The target is a putative secreted protein (Por secretion system target) from Chryseobacterium, possibly a single domain of it, and the site in question mixes conflicting kinds of chemistry. Lysines lie close to aspartates, with aromatic and aliphatic side chains among them, so an antibody must cover nonpolar surface while finding partners for charges of both signs. All structures and effects on binding described here are predicted by computation, and none has been measured.

Target sequence: MKNSCAETFSKTITIGSLGTADMKVQPELTFYPNPVKDFCHIKSKEKIKDIMVYDMAQRKLSDWKSLHTYDIQLDFSTYSKGVYMISILYENDRRESIKIMVK

Starting antibody Fv: VH: EVQLVESGGGLVQPGGSLRLSCATSGFTSDYDWSSWVRQAPGKGLVWIGEVNAHGDIINYTPSLKDQFTISRDNAKNTLYLQMNSLRAEDTAVYYCTRNDHNGYILRSGLFTYWGQGTLVTVSS VL: DIQMTQSPSSLSASVGDRVTITCRASQDIRKALNWYQQKPGKAPKLLIYYADKLQSGVPSRFSGSGSGTDFTFTISSLQPEDIATYYCQQYRKPPWTFGQGTKLEIK

The predicted pose of the binder on its target:
Amino acid sequence: MKNSCAETFSKTITIGSLGTADMKVQPELTFYPNPVKDFCHIKSKEKIKDIMVYDMAQRKLSDWKSLHTYDIQLDFSTYSKGVYMISILYENDRRESIKIMVK
Amino acid sequence: EVQLVESGGGLVQPGGSLRLSCATSGFTSDYDWSSWVRQAPGKGLVWIGEVNAHGDIINYTPSLKDQFTISRDNAKNTLYLQMNSLRAEDTAVYYCTRNDHNGYILRSGLFTYWGQGTLVTVSS
Amino acid sequence: DIQMTQSPSSLSASVGDRVTITCRASQDIRKALNWYQQKPGKAPKLLIYYADKLQSGVPSRFSGSGSGTDFTFTISSLQPEDIATYYCQQYRKPPWTFGQGTKLEIK
């Protein structure tokens, strides 16, 4: 099966100190594949502390704490088909959410 | 060094109750999905249930849900199995297990680390 | 619930033999299958995950294959320390379930 996850990027741009002509935009978070059948790769330039997974009814299905990593895989092989929200807590307490489709 | 140590097993009368404990230490991440699994003498492995890292999601084998309660106390690094209305068929070695996630693959249903087990004997 | 059936229930083999154990799932589990070794008087030890991935520190004589409903566990050259009962376990859907075990003895 083809990996069909479209990568979704979340970016932070520091404006002012870098100047507007310097477009060094680096994705802070990449994830693939989406849709996912088995494993979703999550890579971040910020250090990840916790990950939580919710269904679209906002029920928490899973979590992991104290990961201390930049690069992980989520095993979705046990999840029913559908759309899920992945909430990421970074070491600096910043939060970010992404949606992923499990097929 | 990673350790899981079960305690609280022993002889109990039918209809009785018992609480098992699993002390954990040596993990680089303090919390992950953890399970209880049992094995009757000379028999195979049966998953009882699991609890997530935060202790707020608990899943059971449906046929065992009415007898067993799983909890954790993260301040004490301890998992618990409360066992009620025990019957002879509940005689088994009870293991606690923990998933391995050393930062790379996050999943449930993987039993990477096991304690030594504690024997529960339900007998008159 | 997904039922896991192992074959054979027991076997004897000589040191150096190739040993094969099979595991069948009652429904499609893709590759969500683990293999464990349990030596007498000890807790189980994870050997193989995701049907064919070797757990860290496990000797390369152990391997797994398969997908869907039919899975195979192989010891390429049996060693004396491999006396154990071997279990497959699915993690496609809760409850997580094990095969009944295969007892391996050395002749």
């Amino acid at each position: 099966m083809k990996n069909s996850c479209a990568e979704t990027f979340s970016k932070t741009i520091t404006i002012g100190s870098l100047g507007t002509a310097d477009m060094k935009v680096q994705p802070e978070l990449t994830f693939y594949p989406n849709p996912v059948k088995d494993f979703c790769h999550i890579k971040s330039k910020e250090k990840i502390k916790d990950i939580m997974v919710y269904d679209m009814a906002q029920r928490k299905l899973s979590d992991w704490k104290s990961l201390h990593t930049y690069d992980i895989q989520l095993d979705f092989s046990t999840y029913s088909k559908g759309v899920y929200m992945i909430s990421i807590l970074y070491e600096n307490d910043r939060r970010e959410s992404i949606k992923i489709m499990v097929k | 060094e990673v350790q899981l140590v079960e305690s609280g097993g022993g002889l109990v009368q039918p209809g009785g109750s018992l609480r098992l404990s699993c002390a954990t230490s040596g993990f680089t991440s303090d919390y992950d999905w953890s399970s209880w699994v049992r094995q009757a003498p000379g028999k195979g492995l049966v998953w009882i249930g699991e609890v997530n890292a935060h202790g707020d999601i608990i899943n059971y084998t449906p046929s065992l849900k009415d007898q067993f309660t799983i909890s954790r106390d993260n301040a004490k690094n301890t998992l618990y199995l409360q066992m009620n209305s025990l019957r002879a068929e509940d005689t088994a070695v009870y293991y606690c297990t923990r998933n391995d996630h050393n930062g790379y693959i996050l999943r449930s249903g993987l039993f990477t680390y096991w304690g030594q087990g504690t024997l529960v004997t339900v007998s008159s | 619930d997904i039922q896991m059936t192992q074959s054979p229930s027991s076997l004897s083999a000589s040191v150096g033999d190739r040993v094969t154990i099979t595991c069948r799932a009652s429904q499609d589990i893709r590759k969500a299958l683990n293999w464990y070794q349990q030596k007498p008087g000890k807790a189980p030890k994870l050997l193989i995950y995701y049907a064919d991935k070797l757990q860290s520190g496990v000797p390369s004589r152990f391997s797994g294959s398969g997908s869907g409903t039919d899975f195979t566990f192989t010891i390429s050259s049996l060693q004396p320390e491999d006396i154990a009962t071997y279990y497959c376990q699915q993690y496609r859907k809760p409850p997580w379930t094990f095969g009944q075990g295969t007892k391996l003895e050395i002749k």

Numbering is sequential along each chain and follows no antibody scheme. Antibody residues are marked VH or VL, and unmarked residues belong to the target. In the starting model, CDR-H1 and CDR-H2 face the stretch from K60 to K65, CDR-H3 runs along Q73 to D75, and VL meets K37 to F39, D75, S77 and T78.

Round 1 tests VH H54D in CDR-H2, and predicted binding is greatly improved. The histidine hydrogen-bonds to D63 and lies against K65. The aspartate forms salt bridges with K60 and K65, while its backbone hydrogen-bonds to D63. Pairing with the lysines probably outweighs the repulsion from D63. This variant becomes the working design.

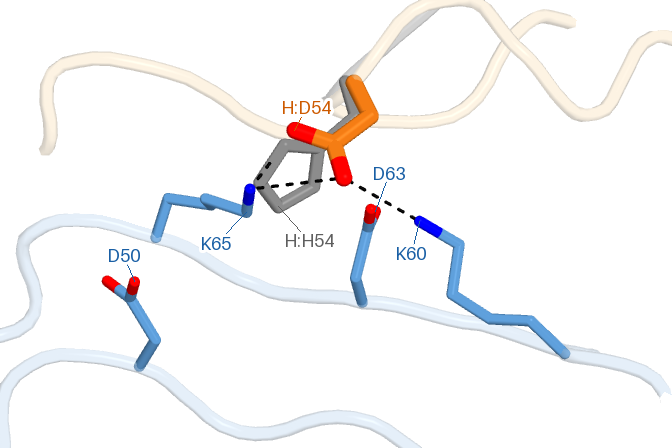
VH H54D among target D50, K60, D63 and K65, with the old side chain gray, the new one orange and target residues blue. Throughout, dashed lines are the polar contacts of just the one model drawn; only those that persist from model to model count as bonds in the text.

Round 2 combines VH Y104G and VH R107M in CDR-H3, and the variant ranks higher. The glycine gives up the tyrosine's packing against T69 and I72 but keeps the main-chain hydrogen bond with Q73. The methionine rests against D75, as the arginine does, and VH L106 gains contact with I72. The loop may settle better without the ring, though neither mutation is isolated. Both are carried forward.

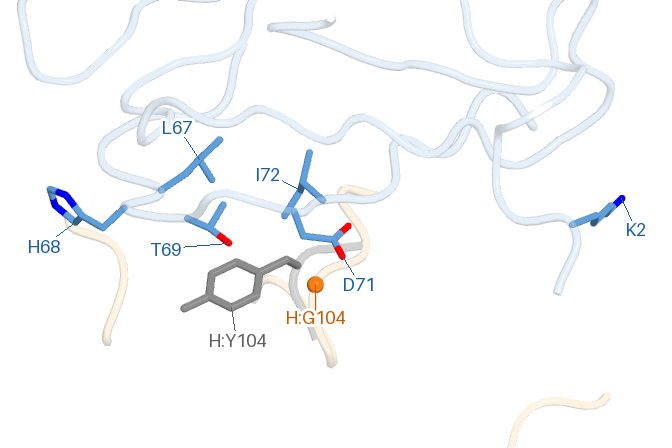
VH Y104G near target L67, H68, T69, D71 and I72.

In round 3, VH D30E with VH A53D ranks far lower. VH 30 only grazes the target with either side chain. VH A53, however, has a backbone hydrogen bond to D63, and the aspartate loses it while bringing a like charge close. With VH D54 and VH D56 already there, another acid is plausibly too many.

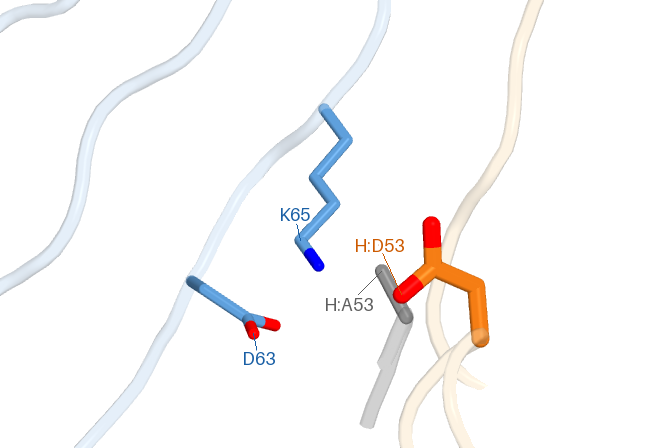
VH A53D beside target D63 and K65.

Round 4 brings VH S29T and VL R30E, and predicted binding is sharply reduced. The threonine trades a hydrogen bond to the K65 backbone for contact with S66. In CDR-L1, the arginine's salt bridge with D38 and hydrogen bond to the K37 backbone give way to a glutamate facing D38. That charge reversal is the likelier cause.

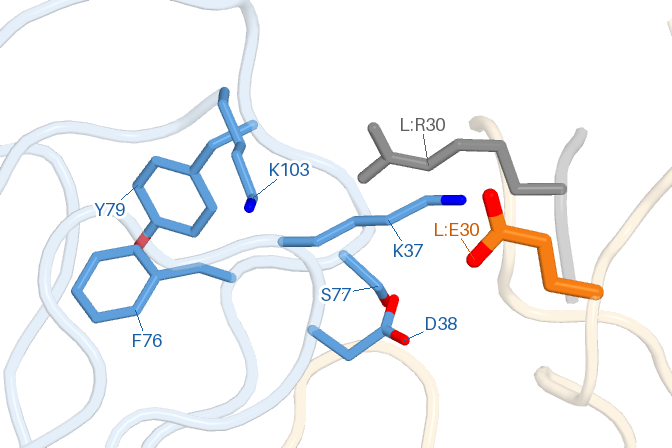
VL R30E near target K37, D38, S77, Y79 and K103.

VH L106V and VL Y50F make up round 5, which ranks lower. The leucine reaches into a hydrophobic cluster of I51, W64, L67, I72 and L74. The shorter valine keeps the main-chain bonds with Q73 and D75 but misses I51 and L67. The phenylalanine still lies against D38 and F39, but has no hydroxyl to offer D38. Either loss could matter.

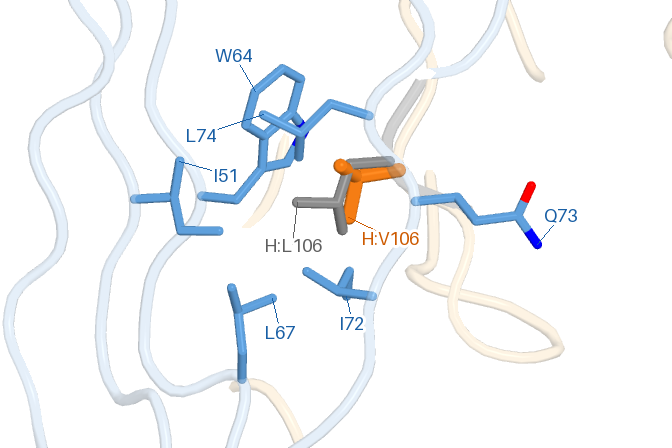
VH L106V amid target I51, W64, L67, I72 and L74.

Round 6, VH I57F with VL R92H, ranks far lower. In the working design, the isoleucine sits against K60 and L61, and the arginine hydrogen-bonds to the S77 backbone. The variant cannot be placed reliably on the target, so there are no new contacts to explain the drop.

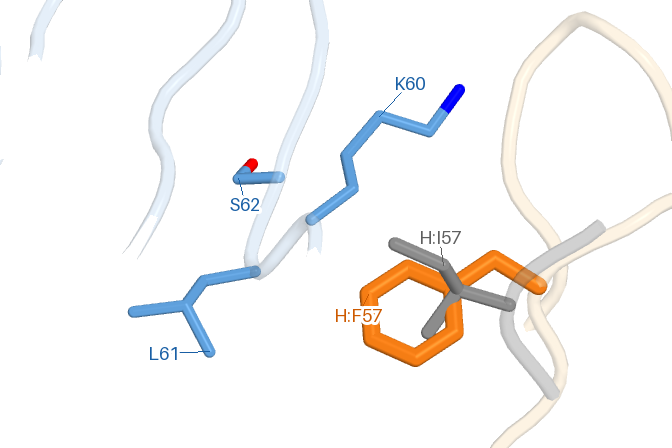
VH I57F next to target K60, L61 and S62.

With VH Y31F and VH G104S in round 7, predicted binding is much reduced. The phenylalanine retains little of the tyrosine's contact with K65. The serine keeps the Q73 bond, touches I72 and hydrogen-bonds to the D71 backbone, yet VH L106 loses I51. A side chain at VH 104 may shift the loop, although the weaker K65 contact could also contribute.

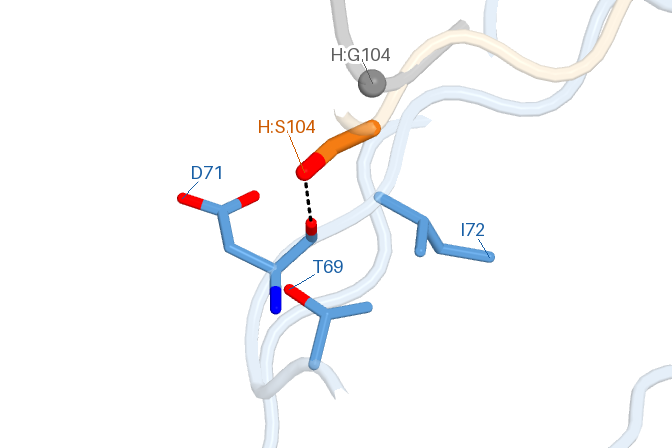
VH G104S near target T69, D71 and I72.

Round 8 pairs VH L106V with VL R30G and ranks far lower. The valine again falls short of I51 and L67, and the glycine abandons the arginine's bonds to K37 and D38. Together with round 4, this suggests that the arginine is useful in itself, since the design suffers even when no acid takes its place.

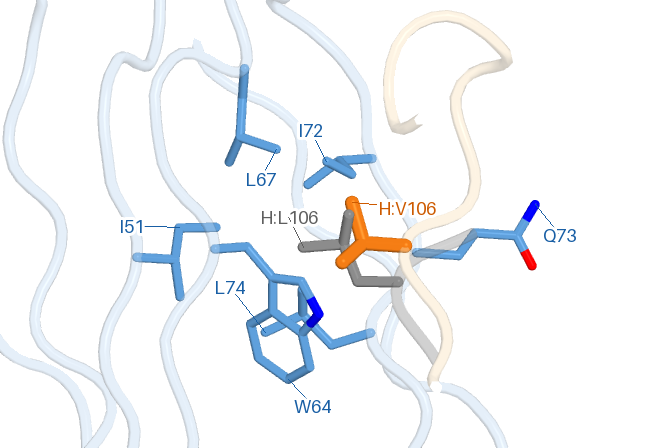
VH L106V with target I51, W64, L67, I72, Q73 and L74.

For round 9, the mutations are VH W33R and VH I57R, and the result ranks lower. VH R33 keeps the hydrogen bond to S62 and adds one to the L61 backbone, but loses the tryptophan's packing against S62 and W64. VH R57 bonds to the K60 backbone and lets go of L61. The new polar contacts apparently do not repay the lost packing and the extra positive charge near K60.

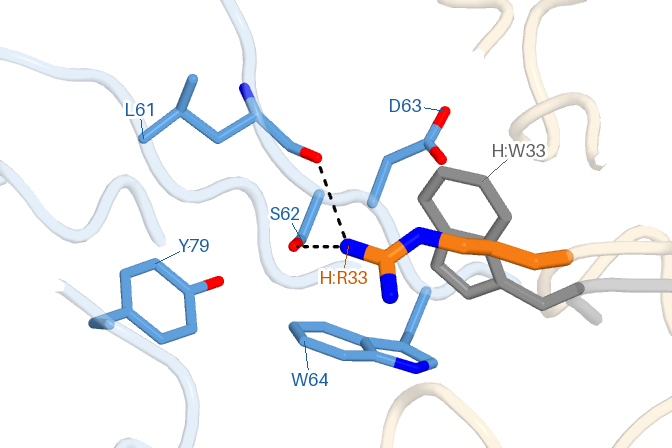
VH W33R beside target L61, S62, D63 and W64.

Round 10 introduces VH D30G and VL Y91D, and predicted binding is reduced. Both positions only skim the target before and after, VH 30 at K65 and S66, and VL 91 around T78. Elsewhere, VH M107 gains F39, while VH L106 loses I51 and VL K53 loses F39. The direct contacts explain little here.

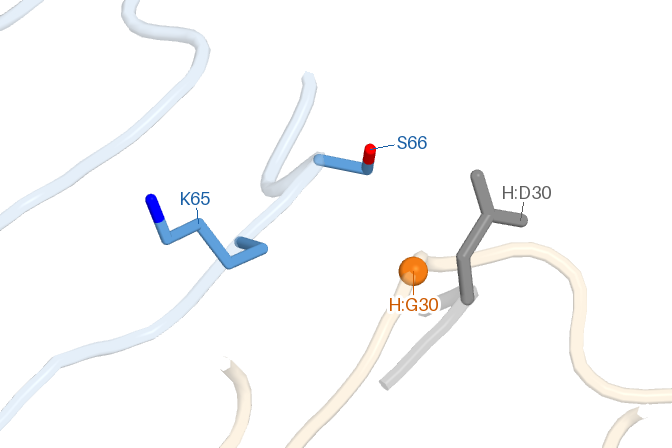
VH D30G near target K65 and S66.

Round 11 applies VH H101N and VH G104Y, and the variant ranks far lower. The asparagine touches L67 just as the histidine does, and the restored tyrosine again covers T69 and I72. Rounds 2, 7 and 11 are all consistent with a preference for glycine at VH 104, perhaps for its backbone freedom, but each includes another mutation.

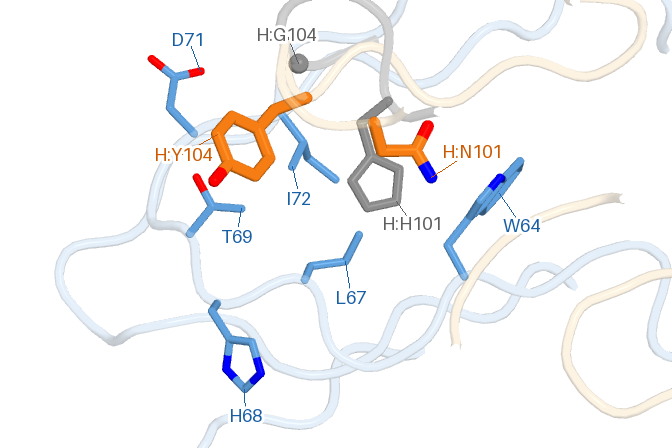
VH G104Y and VH H101N near target W64, L67, H68, T69 and I72.

VH I105D with VL Y50T, in round 12, ranks lower. The isoleucine leans on F39 and Q73, whereas the aspartate only brushes Q73. The threonine keeps none of the tyrosine's hold on D38 and F39. Both mutations strip cover from F39, whose ring is probably better served by nonpolar neighbours.

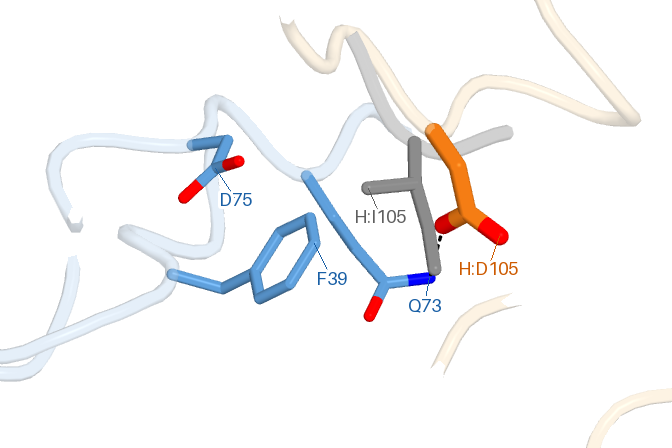
VH I105D near target F39, Q73 and D75.

In round 13, VH D54N and VH I57P leave predicted binding greatly reduced. No dependable binding arrangement emerges. The asparagine removes the charge that pairs with K60 and K65, and the proline replaces the contact with K60 and L61 with a residue that could distort CDR-H2. The two effects cannot be separated.

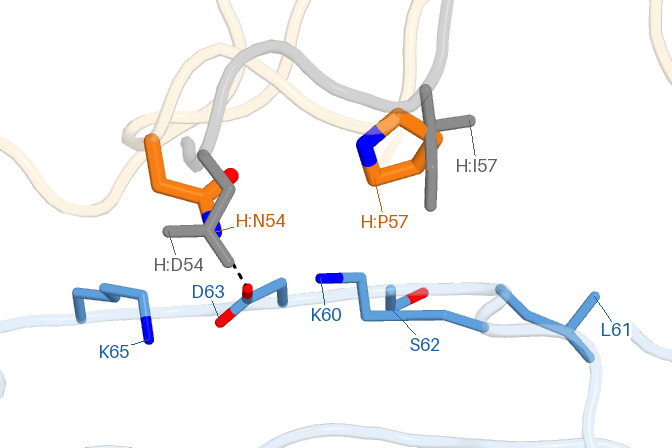
VH D54N and VH I57P beside target K60, L61, D63 and K65.

Round 14 tries VH Y31D and VL P94L, and predicted binding is improved. The aspartate stays against K65, as the tyrosine does, and adds a main-chain hydrogen bond with it. Nearby, VH D32 now bonds to W64 and VH H101 to the K65 backbone. VL Y91 also gains a bond to D75, while some packing on F39 and I72 is lost. VL 94 has no lasting contact as either residue, so a better-seated CDR-H1 is the more plausible reason, though an indirect effect of the leucine remains possible. Both mutations enter the working design.

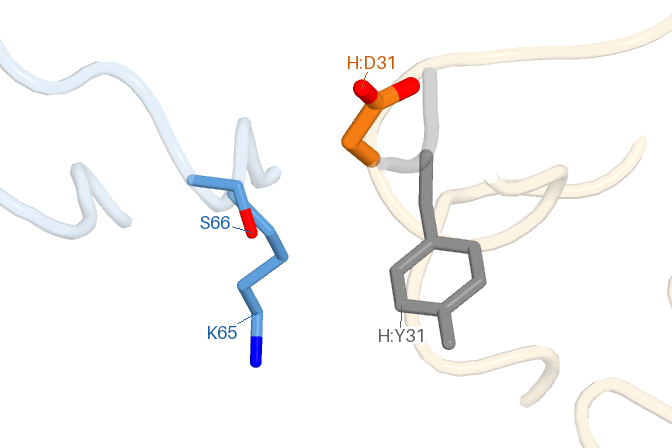
VH Y31D beside target K65 and S66.

Round 15, with VH N52K and VH L106M, ranks far lower. The asparagine hydrogen-bonds to D63, and the leucine fills the hydrophobic cluster. A lysine might seem a good partner for D63, and methionine a mild substitute for leucine, but the variant's position on the target is too uncertain to show what either does.

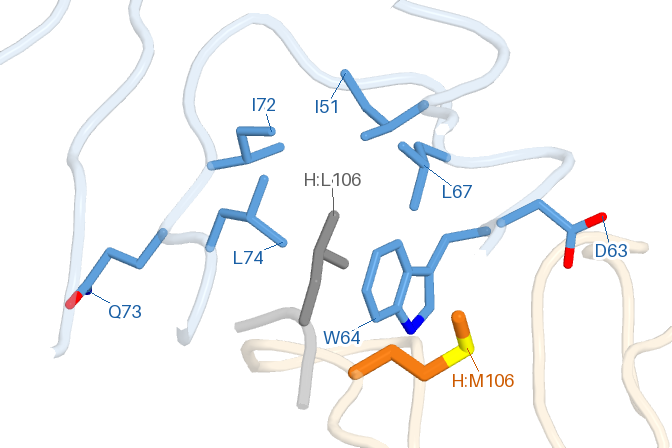
VH L106M laid onto the earlier design's pose, among target I51, W64, L67, I72 and L74.

Predicted binding is strongly reduced in round 16, with VH N52H and VH I105Y. Again the complex cannot be modelled with confidence. VH I105 now touches F39 and Q73 only lightly, and a ring may not fit there. Rounds 15 and 16 both replace VH N52, which hints that its compact amide suits D63.

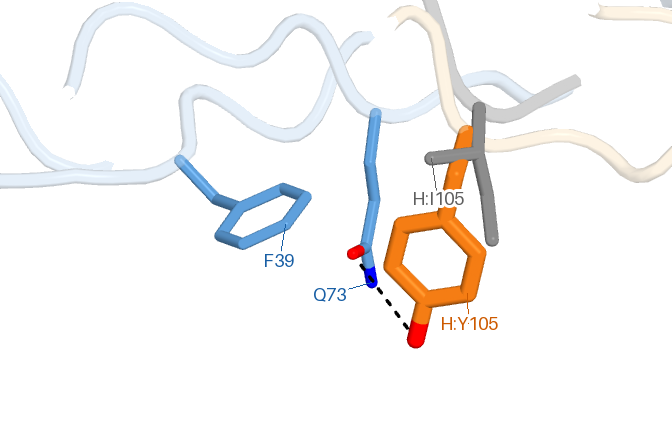
VH I105Y next to target F39 and Q73.

Round 17 changes only VH D32G, which ranks lower. The aspartate's hydrogen bond to W64 disappears, and the glycine hardly reaches D63 or W64. VH D31 and VH H101 also lose contacts with K65, and VH L106 loses I51, although packing on F39 and I72 returns. VH D32 thus seems to organize its neighbours as well as bonding to the target.

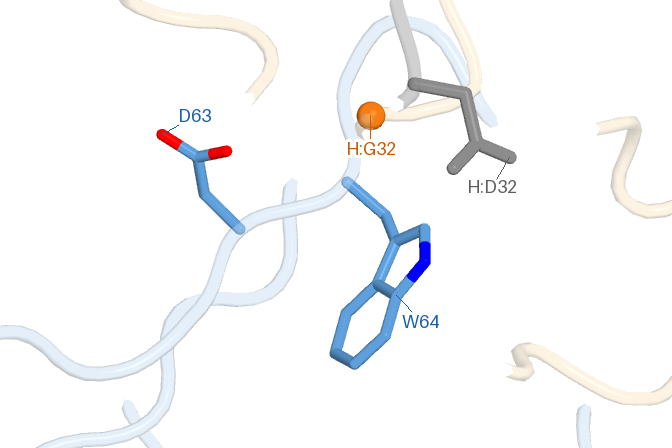
VH D32G near target D63 and W64.

In round 18, VH D54F alone ranks far lower. A phenylalanine cannot form the aspartate's salt bridges with K60 and K65, and the variant finds no convincing placement. Together with rounds 1 and 13, this points to a need for negative charge at this position.

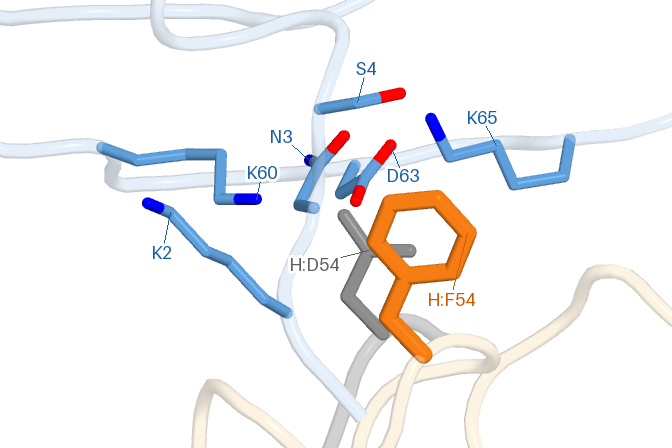
VH D54F among target K60, D63 and K65.

The best design overall comes from round 14 and carries VH Y31D, VH H54D, VH Y104G, VH R107M and VL P94L. It ranks far higher than the start, and its interface is predicted with confidence.

Final sequence: VH: EVQLVESGGGLVQPGGSLRLSCATSGFTSDDDWSSWVRQAPGKGLVWIGEVNADGDIINYTPSLKDQFTISRDNAKNTLYLQMNSLRAEDTAVYYCTRNDHNGGILMSGLFTYWGQGTLVTVSS VL: DIQMTQSPSSLSASVGDRVTITCRASQDIRKALNWYQQKPGKAPKLLIYYADKLQSGVPSRFSGSGSGTDFTFTISSLQPEDIATYYCQQYRKLPWTFGQGTKLEIK

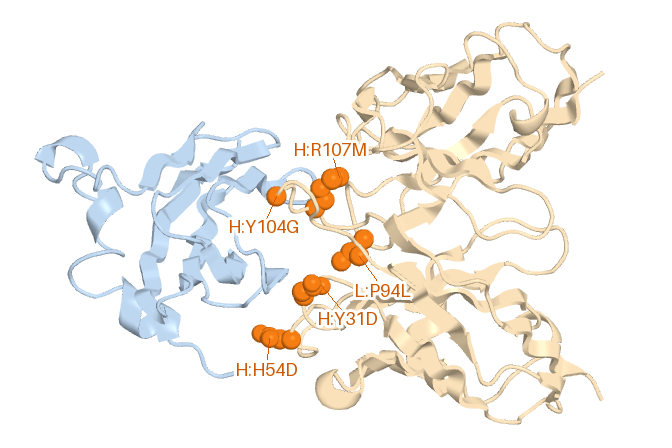
The final complex, with the target pale blue, the antibody pale orange and the side chains that differ from the start as orange spheres.

For this target, the predictions most clearly favor an aspartate at VH 54 to bridge K60 and K65, and another at VH 32 to hydrogen-bond to W64. The remaining preferences come from paired mutations and are less certain. Along S62 to K65, they favor aspartate at VH 31, tryptophan at VH 33, asparagine at VH 52 and a small neutral residue at VH 53, with isoleucine at VH 57 against L61. In CDR-H3, they favor main-chain pairing with Q73 and D75, glycine at VH 104, and a leucine at VH 106 long enough to reach I51 and L67. On VL, they favor arginine at position 30 and tyrosine at position 50 as partners for D38. They disfavor further acids facing D63 or D38, neutral residues at VH 54, uncovering F39, and trading nonpolar packing for extra polar contacts.